Student: The target is Group-specific protein, or possibly one domain of it: MIPAQVQVSIDEKAVQKFIEGELEKQINQQLLLVDINKLSELTCMSVRYLEEEILRDPRIRVHERKKNRKRWWLAQPTFKAIEEIVSEW

The starting nanobody, numbered sequentially along the chain, is: QVQLQESGGGLVQPGGSLRLSCAASGSLANASSTGWYRQVPGKERELVATISKRGSTNFADSARGRFTISRGNAKNTVYLQMNNLKPEDTAVYYCWSYYRGRGYSTTWGQGTQVTVSS

Folding the sequences together gives this model.
């Protein structure tokens, strides 16, 4: 039996999704501050889950900043701390 | 329940150093993180430093670059090395441990006084 011809095809939609993912990653790495809604968006966690399970952790609280009754977190160290918390699951 | 006891506080001159110790009555191996708060009477507590189960550390801006946190070999002791101390570092220092899970929990020590003055 003759070996089947190997044909490599590029899934253009898969390539586009990869490029879009890399661009979004670059934009998010430039963030200085995040609020609860941005954290919910970036983590795919609900605001309630974040409040109850993530934001109470002192590793996150050390990065919290308050201004005019609104809560913010330093973006990059908070992302790193969340990664650590999730890695312990 | 694990109990925590701080030690190593005292009076020191500006620019000096102190090493605080936190001794646990049992293992801290199951704590998600441990660390230190400080409180000046009449003010809110300030989270100073954390160390995770895997040894990763975080610091408040006021402590970064001057303080380090480490864990003892037996994992029932945590240390806070404080260098280049300033009068604004004067406070009662409390160690704590944080356990994630059902309802989360934080356990606090009794506190040790640090006073920085000439």
């Amino acid at each position: 039996m003759i070996p089947a011809q190997v044909q490599v095809s590029i899934d253009e939609k898969a390539v586009q999704k990869f490029i879009e993912g890399e661009l979004e990653k670059q934009i998010n790495q430039q963030l200085l501050l995040v609020d609860i809604n941005k954290l919910s968006e970036l983590t795919c966690m609900s605001v309630r889950y974040l409040e109850e399970e993530i934001l109470r952790d002192p590793r996150i609280r050390v990065h919290e900043r308050k201004k005019n009754r609104k809560r913010w977190w330093l973006a990059q160290p908070t992302f790193k701390a969340i990664e650590e918390i999730v890695s312990e699951w | 329940q694990v109990q925590l006891q701080e030690s190593g506080g005292g009076l020191v001159q500006p620019g000096g150093s102190l090493r605080l110790s936190c001794a646990a009555s049992g293992s801290l191996a199951n704590a998600s993180s441990t660390g230190w708060y400080r409180q000046v009477p009449g003010k809110e507590r300030e989270l100073v430093a954390t160390i995770s189960k895997r040894g990763s550390t975080n610091f408040a801006d006021s402590a970064r670059g001057r303080f380090t946190i480490s864990r003892g070999n037996a994992k029932n002791t945590v240390y806070l090395q404080m260098n280049n101390l300033k009068p604004e570092d004067t406070a009662v220092y409390y160690c704590w441990s944080y356990y994630r899970g059902r309802g989360y929990s934080t356990t606090w020590g009794q506190g040790t006084q640090v006073t920085v003055s000439s």

Tutor: Every structure and outcome here comes from computational prediction, not measurement.

Student: The first step combines N58G in the binder's CDR2 with Y98F and Y104K in CDR3. What is the verdict?

Tutor: Predicted to be beneficial, so this becomes the working design. Y104 hydrogen-bonds to the target's R56, whereas K104 forms a salt bridge with its E53, as the binder's R100 now does too. F98 keeps the tyrosine's contact with target D57 and P58 but leaves R56, and position 58 only grazes the target either way. Charge pairing plausibly helps, though the substitutions share the credit.

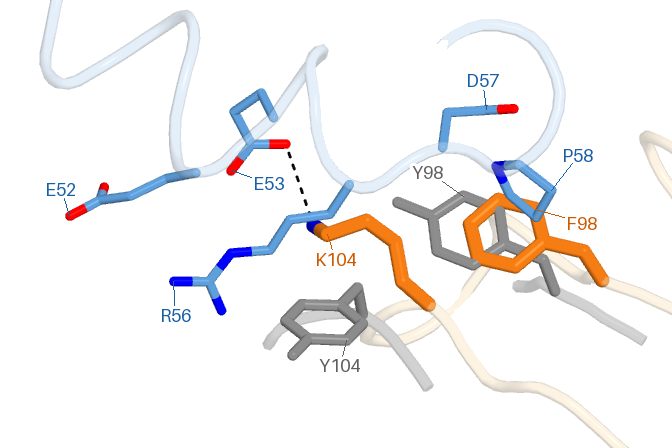
Y98F and Y104K near target E53, R56, D57 and P58, with old side chains gray, new ones orange and target residues blue. Dashes in these pictures mark polar contacts in a single prediction; the text counts only contacts that most of the models share.

Student: With K104R, is binding tightened or loosened?

Tutor: Loosened, by the look of the prediction, so K104 stays. Arginine keeps the salt bridge to target E53 but comes close to target R56, where repulsion between positive charges may explain the loss.

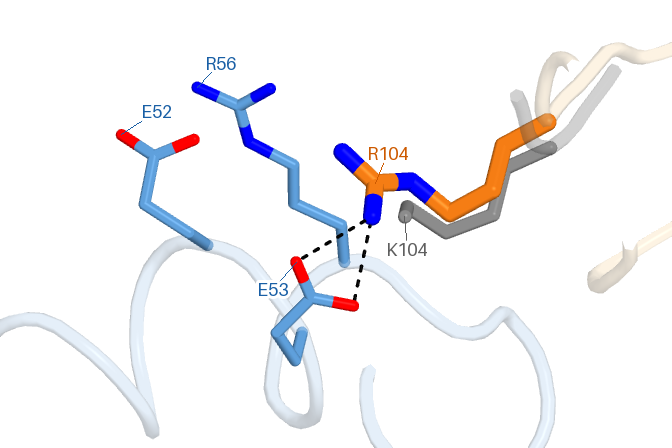
K104R beside target E52, E53 and R56.

Student: Does F98Y hurt or help?

Tutor: Neither, as modelled, and F98 stays. Both rings lie against target D57 and P58, so the hydroxyl seems dispensable. That suggests the first step's gain comes from its other substitutions.

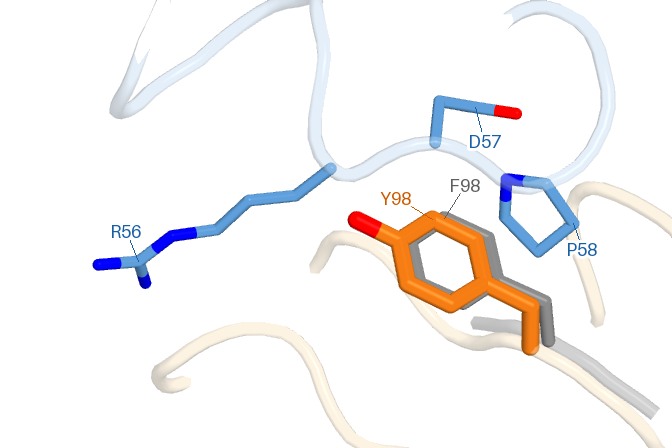
F98Y beside target R56, D57 and P58.

Student: Do R54N and S56K, both in CDR2, damage binding?

Tutor: They do; predicted binding suffers, and the pair is dropped. R54 forms a salt bridge with target E84 and S56 hydrogen-bonds to it. Afterward N54 merely brushes target E88, K56 bonds to target S87, and the binder shifts. Losing the hold on E84 is a likely cause.

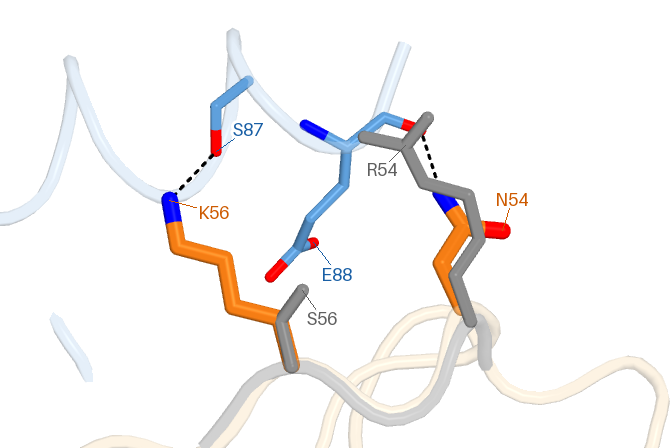
R54N and S56K near target S87 and E88, with the old binder laid onto the new pose.

Student: After F98M, how well does the nanobody bind?

Tutor: Probably less well, with no reliable placement predicted, so F98 remains. A flexible methionine may not replace the flat surface that an aromatic ring offers the target's P58.

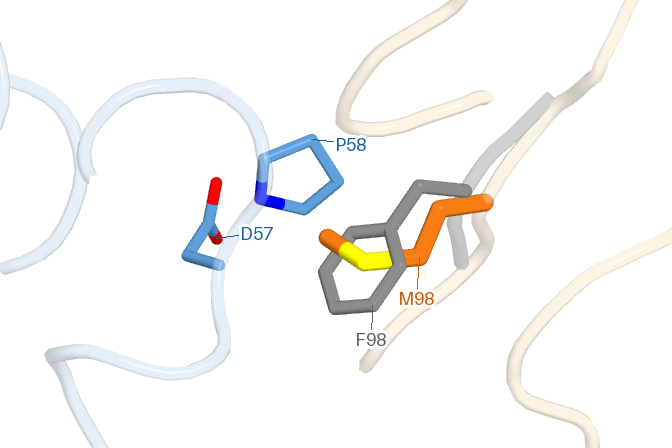
F98M beside target D57 and P58.

Student: What is the verdict on T50W in CDR2 with R100Y in CDR3?

Tutor: Detrimental in the prediction, which leaves the binding position uncertain, so neither is kept. T50 rests against target P58 and V62, where tryptophan may be too bulky. R100 forms salt bridges with target E53 and D57, which tyrosine cannot. Either could be responsible.

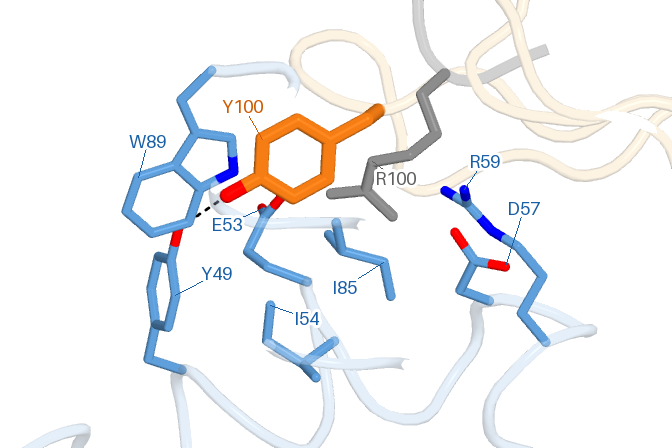
R100Y amid target E53, D57, R59 and I85.

Student: With R100Y paired instead with S32D in CDR1, is binding tightened or loosened?

Tutor: Greatly loosened, the prediction suggests, with no dependable pose, and we discard both. S32 lightly touches target R59 and E88, so aspartate could meet attraction or repulsion. Losing R100's charge is common to both steps, making it a suspect, though it is never changed alone.

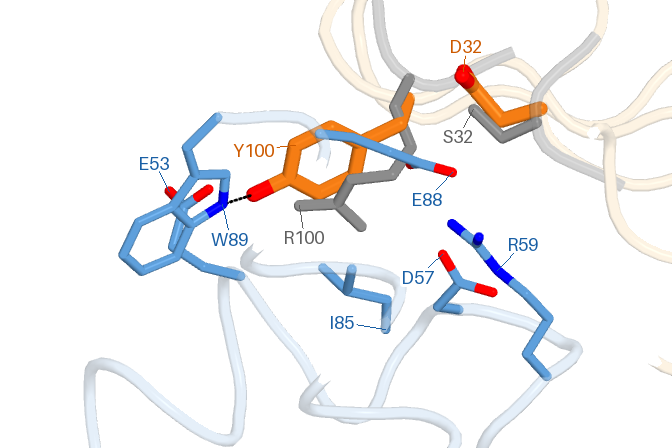
R100Y and S32D near target E53, D57, R59 and E88.

Student: Does S33R, in CDR1, hurt or help?

Tutor: It hurts predicted binding badly, so S33 stays. The serine sits against target R59, while the variant has no trustworthy placement. A long, positive side chain would probably both crowd and repel that arginine.

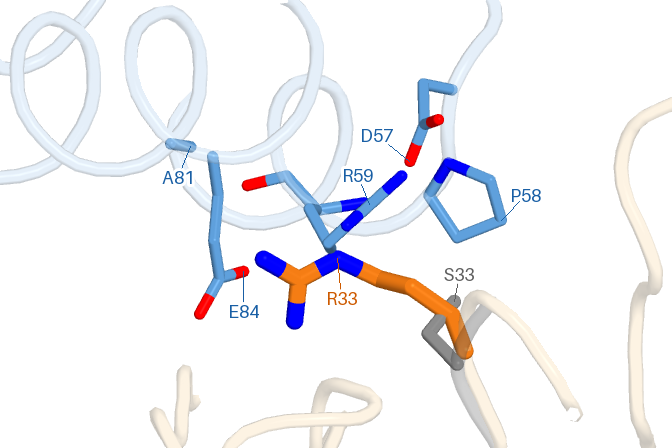
S33R near target D57, P58 and R59, with the variant laid onto the earlier pose.

Student: Do G58R and F98I damage binding?

Tutor: They do in the model, and are set aside. G58 skims target V62 and H63, but R58 meets target E84 in a shifted pose. I98 touches target D57 without the ring's contact to P58, and the framework's Y37 and L47 lose target R61. Their separate effects are unresolved.

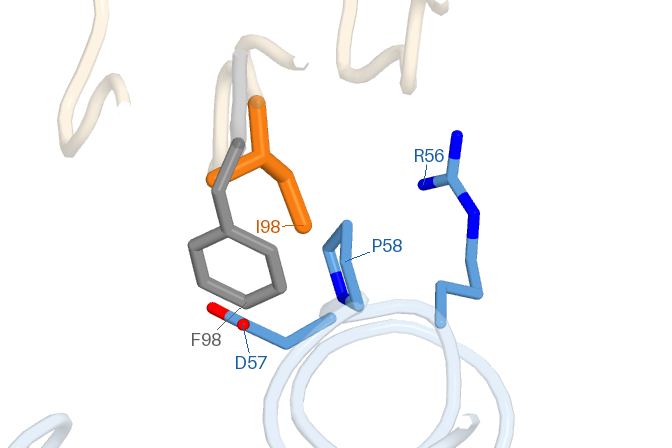
F98I near target R56, D57 and P58, with the old binder laid onto the new pose.

Student: After S56N, how well does it bind?

Tutor: Probably better, by the prediction, and this becomes the working design. Serine hydrogen-bonds to target E84, while asparagine reaches both E84 and K80. Its amide can donate and accept hydrogen bonds, which should suit these oppositely charged helix residues. The binder's R100 also gains contact with target I85.

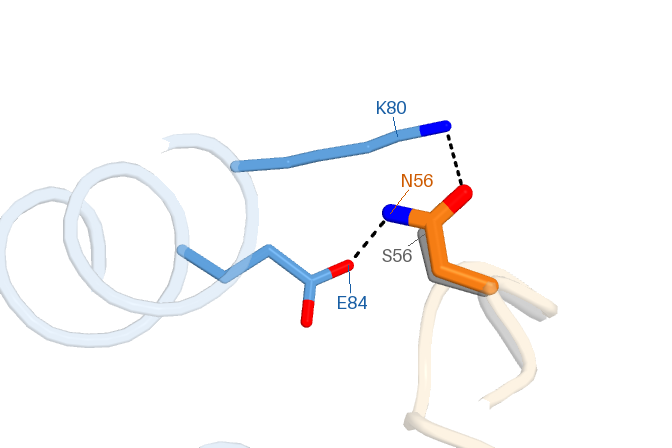
S56N beside target K80 and E84.

Student: What is the verdict on S33D?

Tutor: Predicted to be detrimental, so we keep serine. Aspartate adds a salt bridge with target R59, but also approaches the negative target D57. The binder shifts, and its L47 and T50 lose target P58. The new bridge apparently cannot repay those costs.

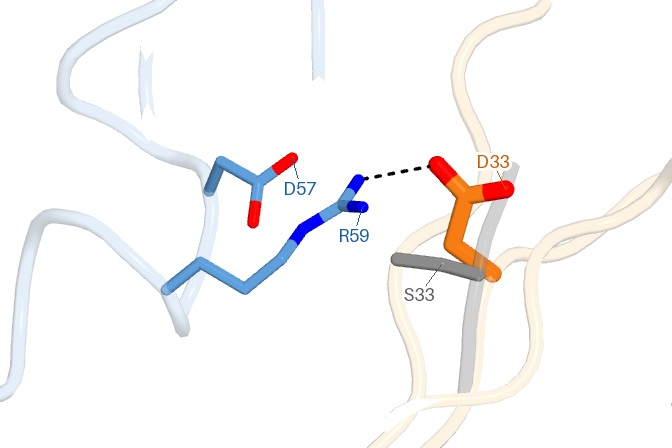
S33D beside target D57 and R59, with the old binder laid onto the new pose.

Student: With G58N, is binding tightened or loosened?

Tutor: Sharply loosened, going by the model, so glycine stays. The restored asparagine grazes target E84 instead of V62 and H63, and the shifted binder's T50 loses target P58 and V62. Glycine's small size or backbone freedom may let CDR2 settle, which suggests it matters in the first step too.

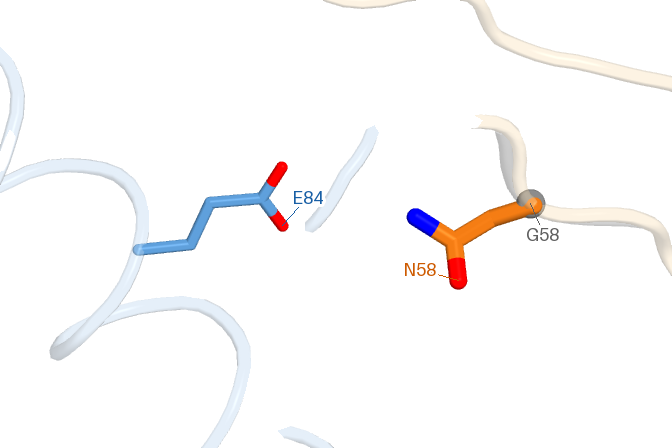
G58N near target E84, with the old binder laid onto the new pose.

Student: Do S32H, R54S and N56Q together hurt or help?

Tutor: They hurt, as computed, and none is kept. H32 gains contact with target E88. S54 hydrogen-bonds to target E84 but gives up the arginine's links to E83 and S87, while Q56 touches target K80 without the asparagine's hydrogen bonds. The binder's R100 also loses its bridge to target D57. These polar losses may outweigh the gains.

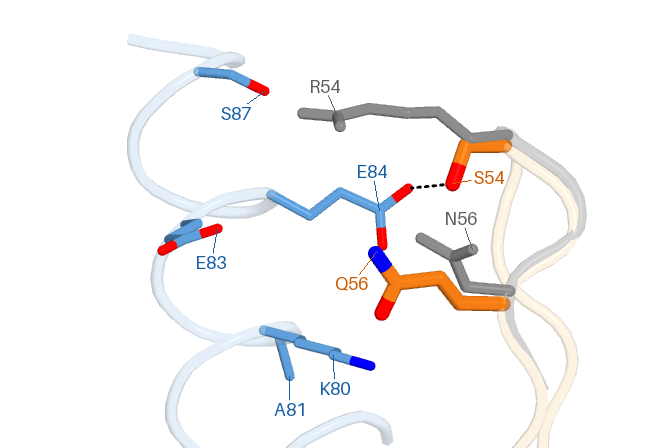
R54S and N56Q near target K80, E83, E84 and S87.

Student: Do S33R, F59L in CDR2, and F98D damage binding?

Tutor: They do, severely in the prediction, which finds no convincing pose, so all are dropped. S33R is already costly alone, and F98D trades the ring for a negative charge near target D57. F59 only brushes target V62 and R65, and its part is unclear.

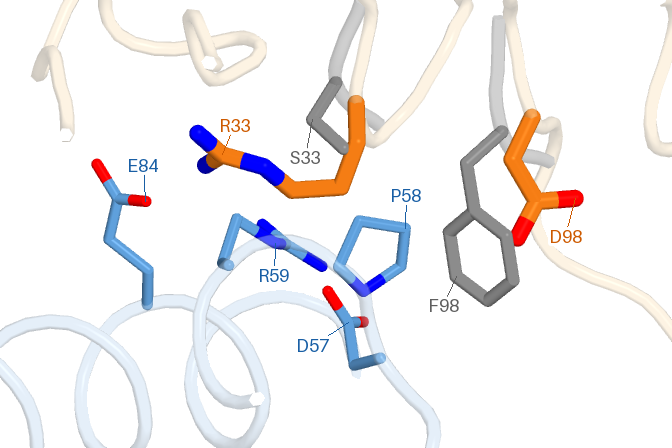
S33R and F98D near target D57, P58 and R59, with the variant laid onto the earlier pose.

Student: After N56G, G58A and F59M, how well does it bind?

Tutor: Probably far less well, and the modelled placement is unreliable, so the working design stands. Glycine at 56 cannot make the side-chain hydrogen bonds to target K80 and E84, and alanine adds bulk at 58. No single substitution can be blamed.

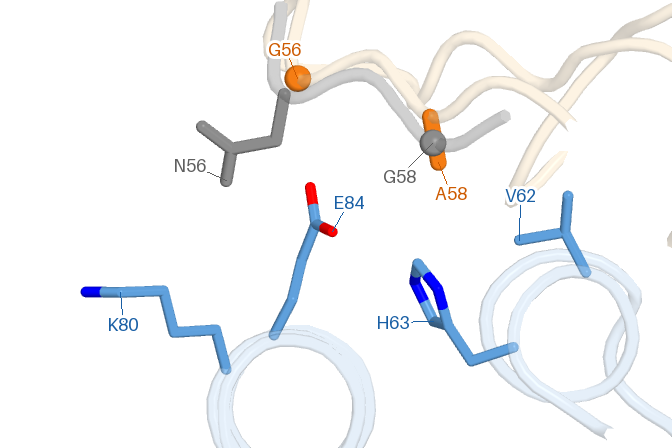
N56G and G58A near target V62, H63, K80 and E84.

Student: What is the verdict on S32G, F59L and, in CDR3, W96L?

Tutor: Detrimental, as predicted, and we leave them out. W96 lies against target P58, which leucine scarcely reaches. G32 keeps the serine's faint contacts, L59 loses a light touch on target R65, and the binder's R54 loses its bridge to target E83. Thinner cover over the proline is one plausible cause.

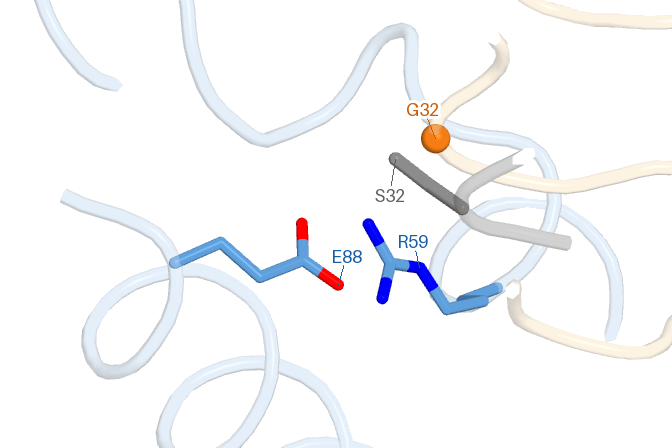
S32G near target R59 and E88.

Student: With S33A, is binding tightened or loosened?

Tutor: Tightened, to judge from the prediction, giving a new working design. Alanine still rests against target R59, and the binder's S52 joins it. The binder's R54 and F59 gain backbone hydrogen bonds with target E84 and R65, respectively. Considering arginine and aspartate too, this spot seems to prefer something small and uncharged.

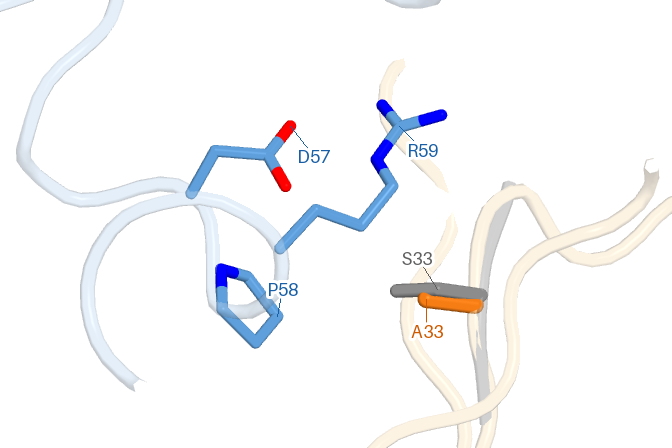
S33A beside target D57, P58 and R59.

Student: Do S32V, T50E and R100K hurt or help?

Tutor: They hurt greatly in the model and are discarded. V32 makes fuller contact with target R59 and E88, and E50 trades target P58 for R59. K100, though positive, loses the arginine's bonds to target E53 and D57. Arginine's broad guanidinium group may be needed to span them, but this combination cannot prove it.

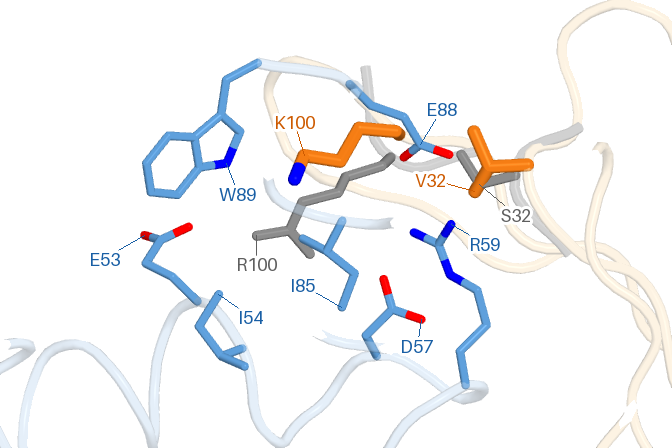
R100K and S32V near target E53, D57, R59 and E88.

Student: Do R54Y and, in CDR3, S105T damage binding?

Tutor: They don't; predicted binding improves, and both are kept. R54 contacts target E84 and hydrogen-bonds to S87, whereas Y54 lies along E84 and E88 and hydrogen-bonds to E88. Position 105 has no lasting target contact either way, so tyrosine is the likelier contributor, though it is not tested alone.

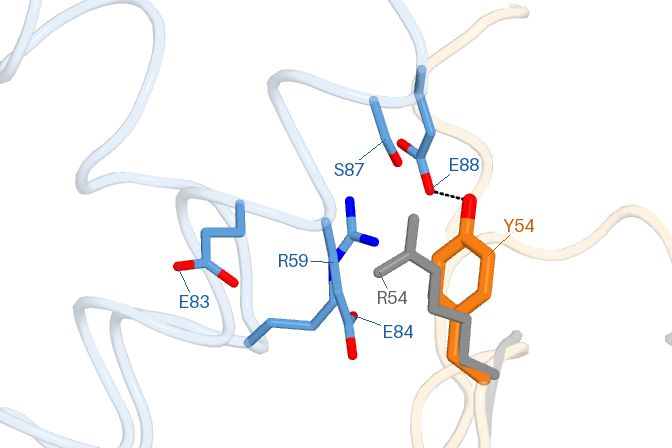
R54Y near target E84, S87 and E88.

Student: Which design is best overall?

Tutor: This last one, carrying S33A, R54Y, S56N, N58G, Y98F, Y104K and S105T. It is predicted to bind far better than the start, with a confidently modelled interface: QVQLQESGGGLVQPGGSLRLSCAASGSLANASATGWYRQVPGKERELVATISKYGNTGFADSARGRFTISRGNAKNTVYLQMNNLKPEDTAVYYCWSFYRGRGKTTTWGQGTQVTVSS

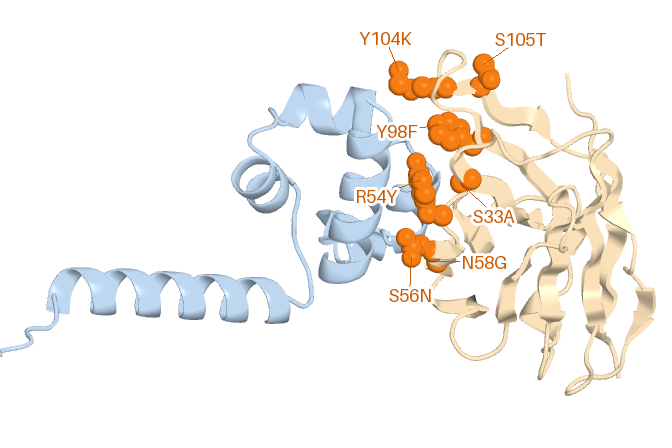
The final complex, with the target pale blue, the binder pale orange and side chains that differ from the start as orange spheres.

Student: So what does this target want from a binder?

Tutor: The predictions favor arginine at binder position 100, bridging target E53 and D57, and lysine at 104, pairing with E53. Around target P58, they favor an aromatic ring at 98, supported by W96, T50 and L47. Alanine at 33 suits target R59, and glycine at 58 seems to preserve the pose.

Along the target helix bearing K80, E84 and E88, they favor hydrogen-bonding side chains, with asparagine at 56 and probably tyrosine at 54. The framework contributes through Y37, bonding to target R61, and D61, pairing with target R65.

They disfavor either charge at 33, arginine at 104, asparagine at 58 and losing the ring at 98. Replacing R100 also looks risky, although that evidence comes only from combined substitutions.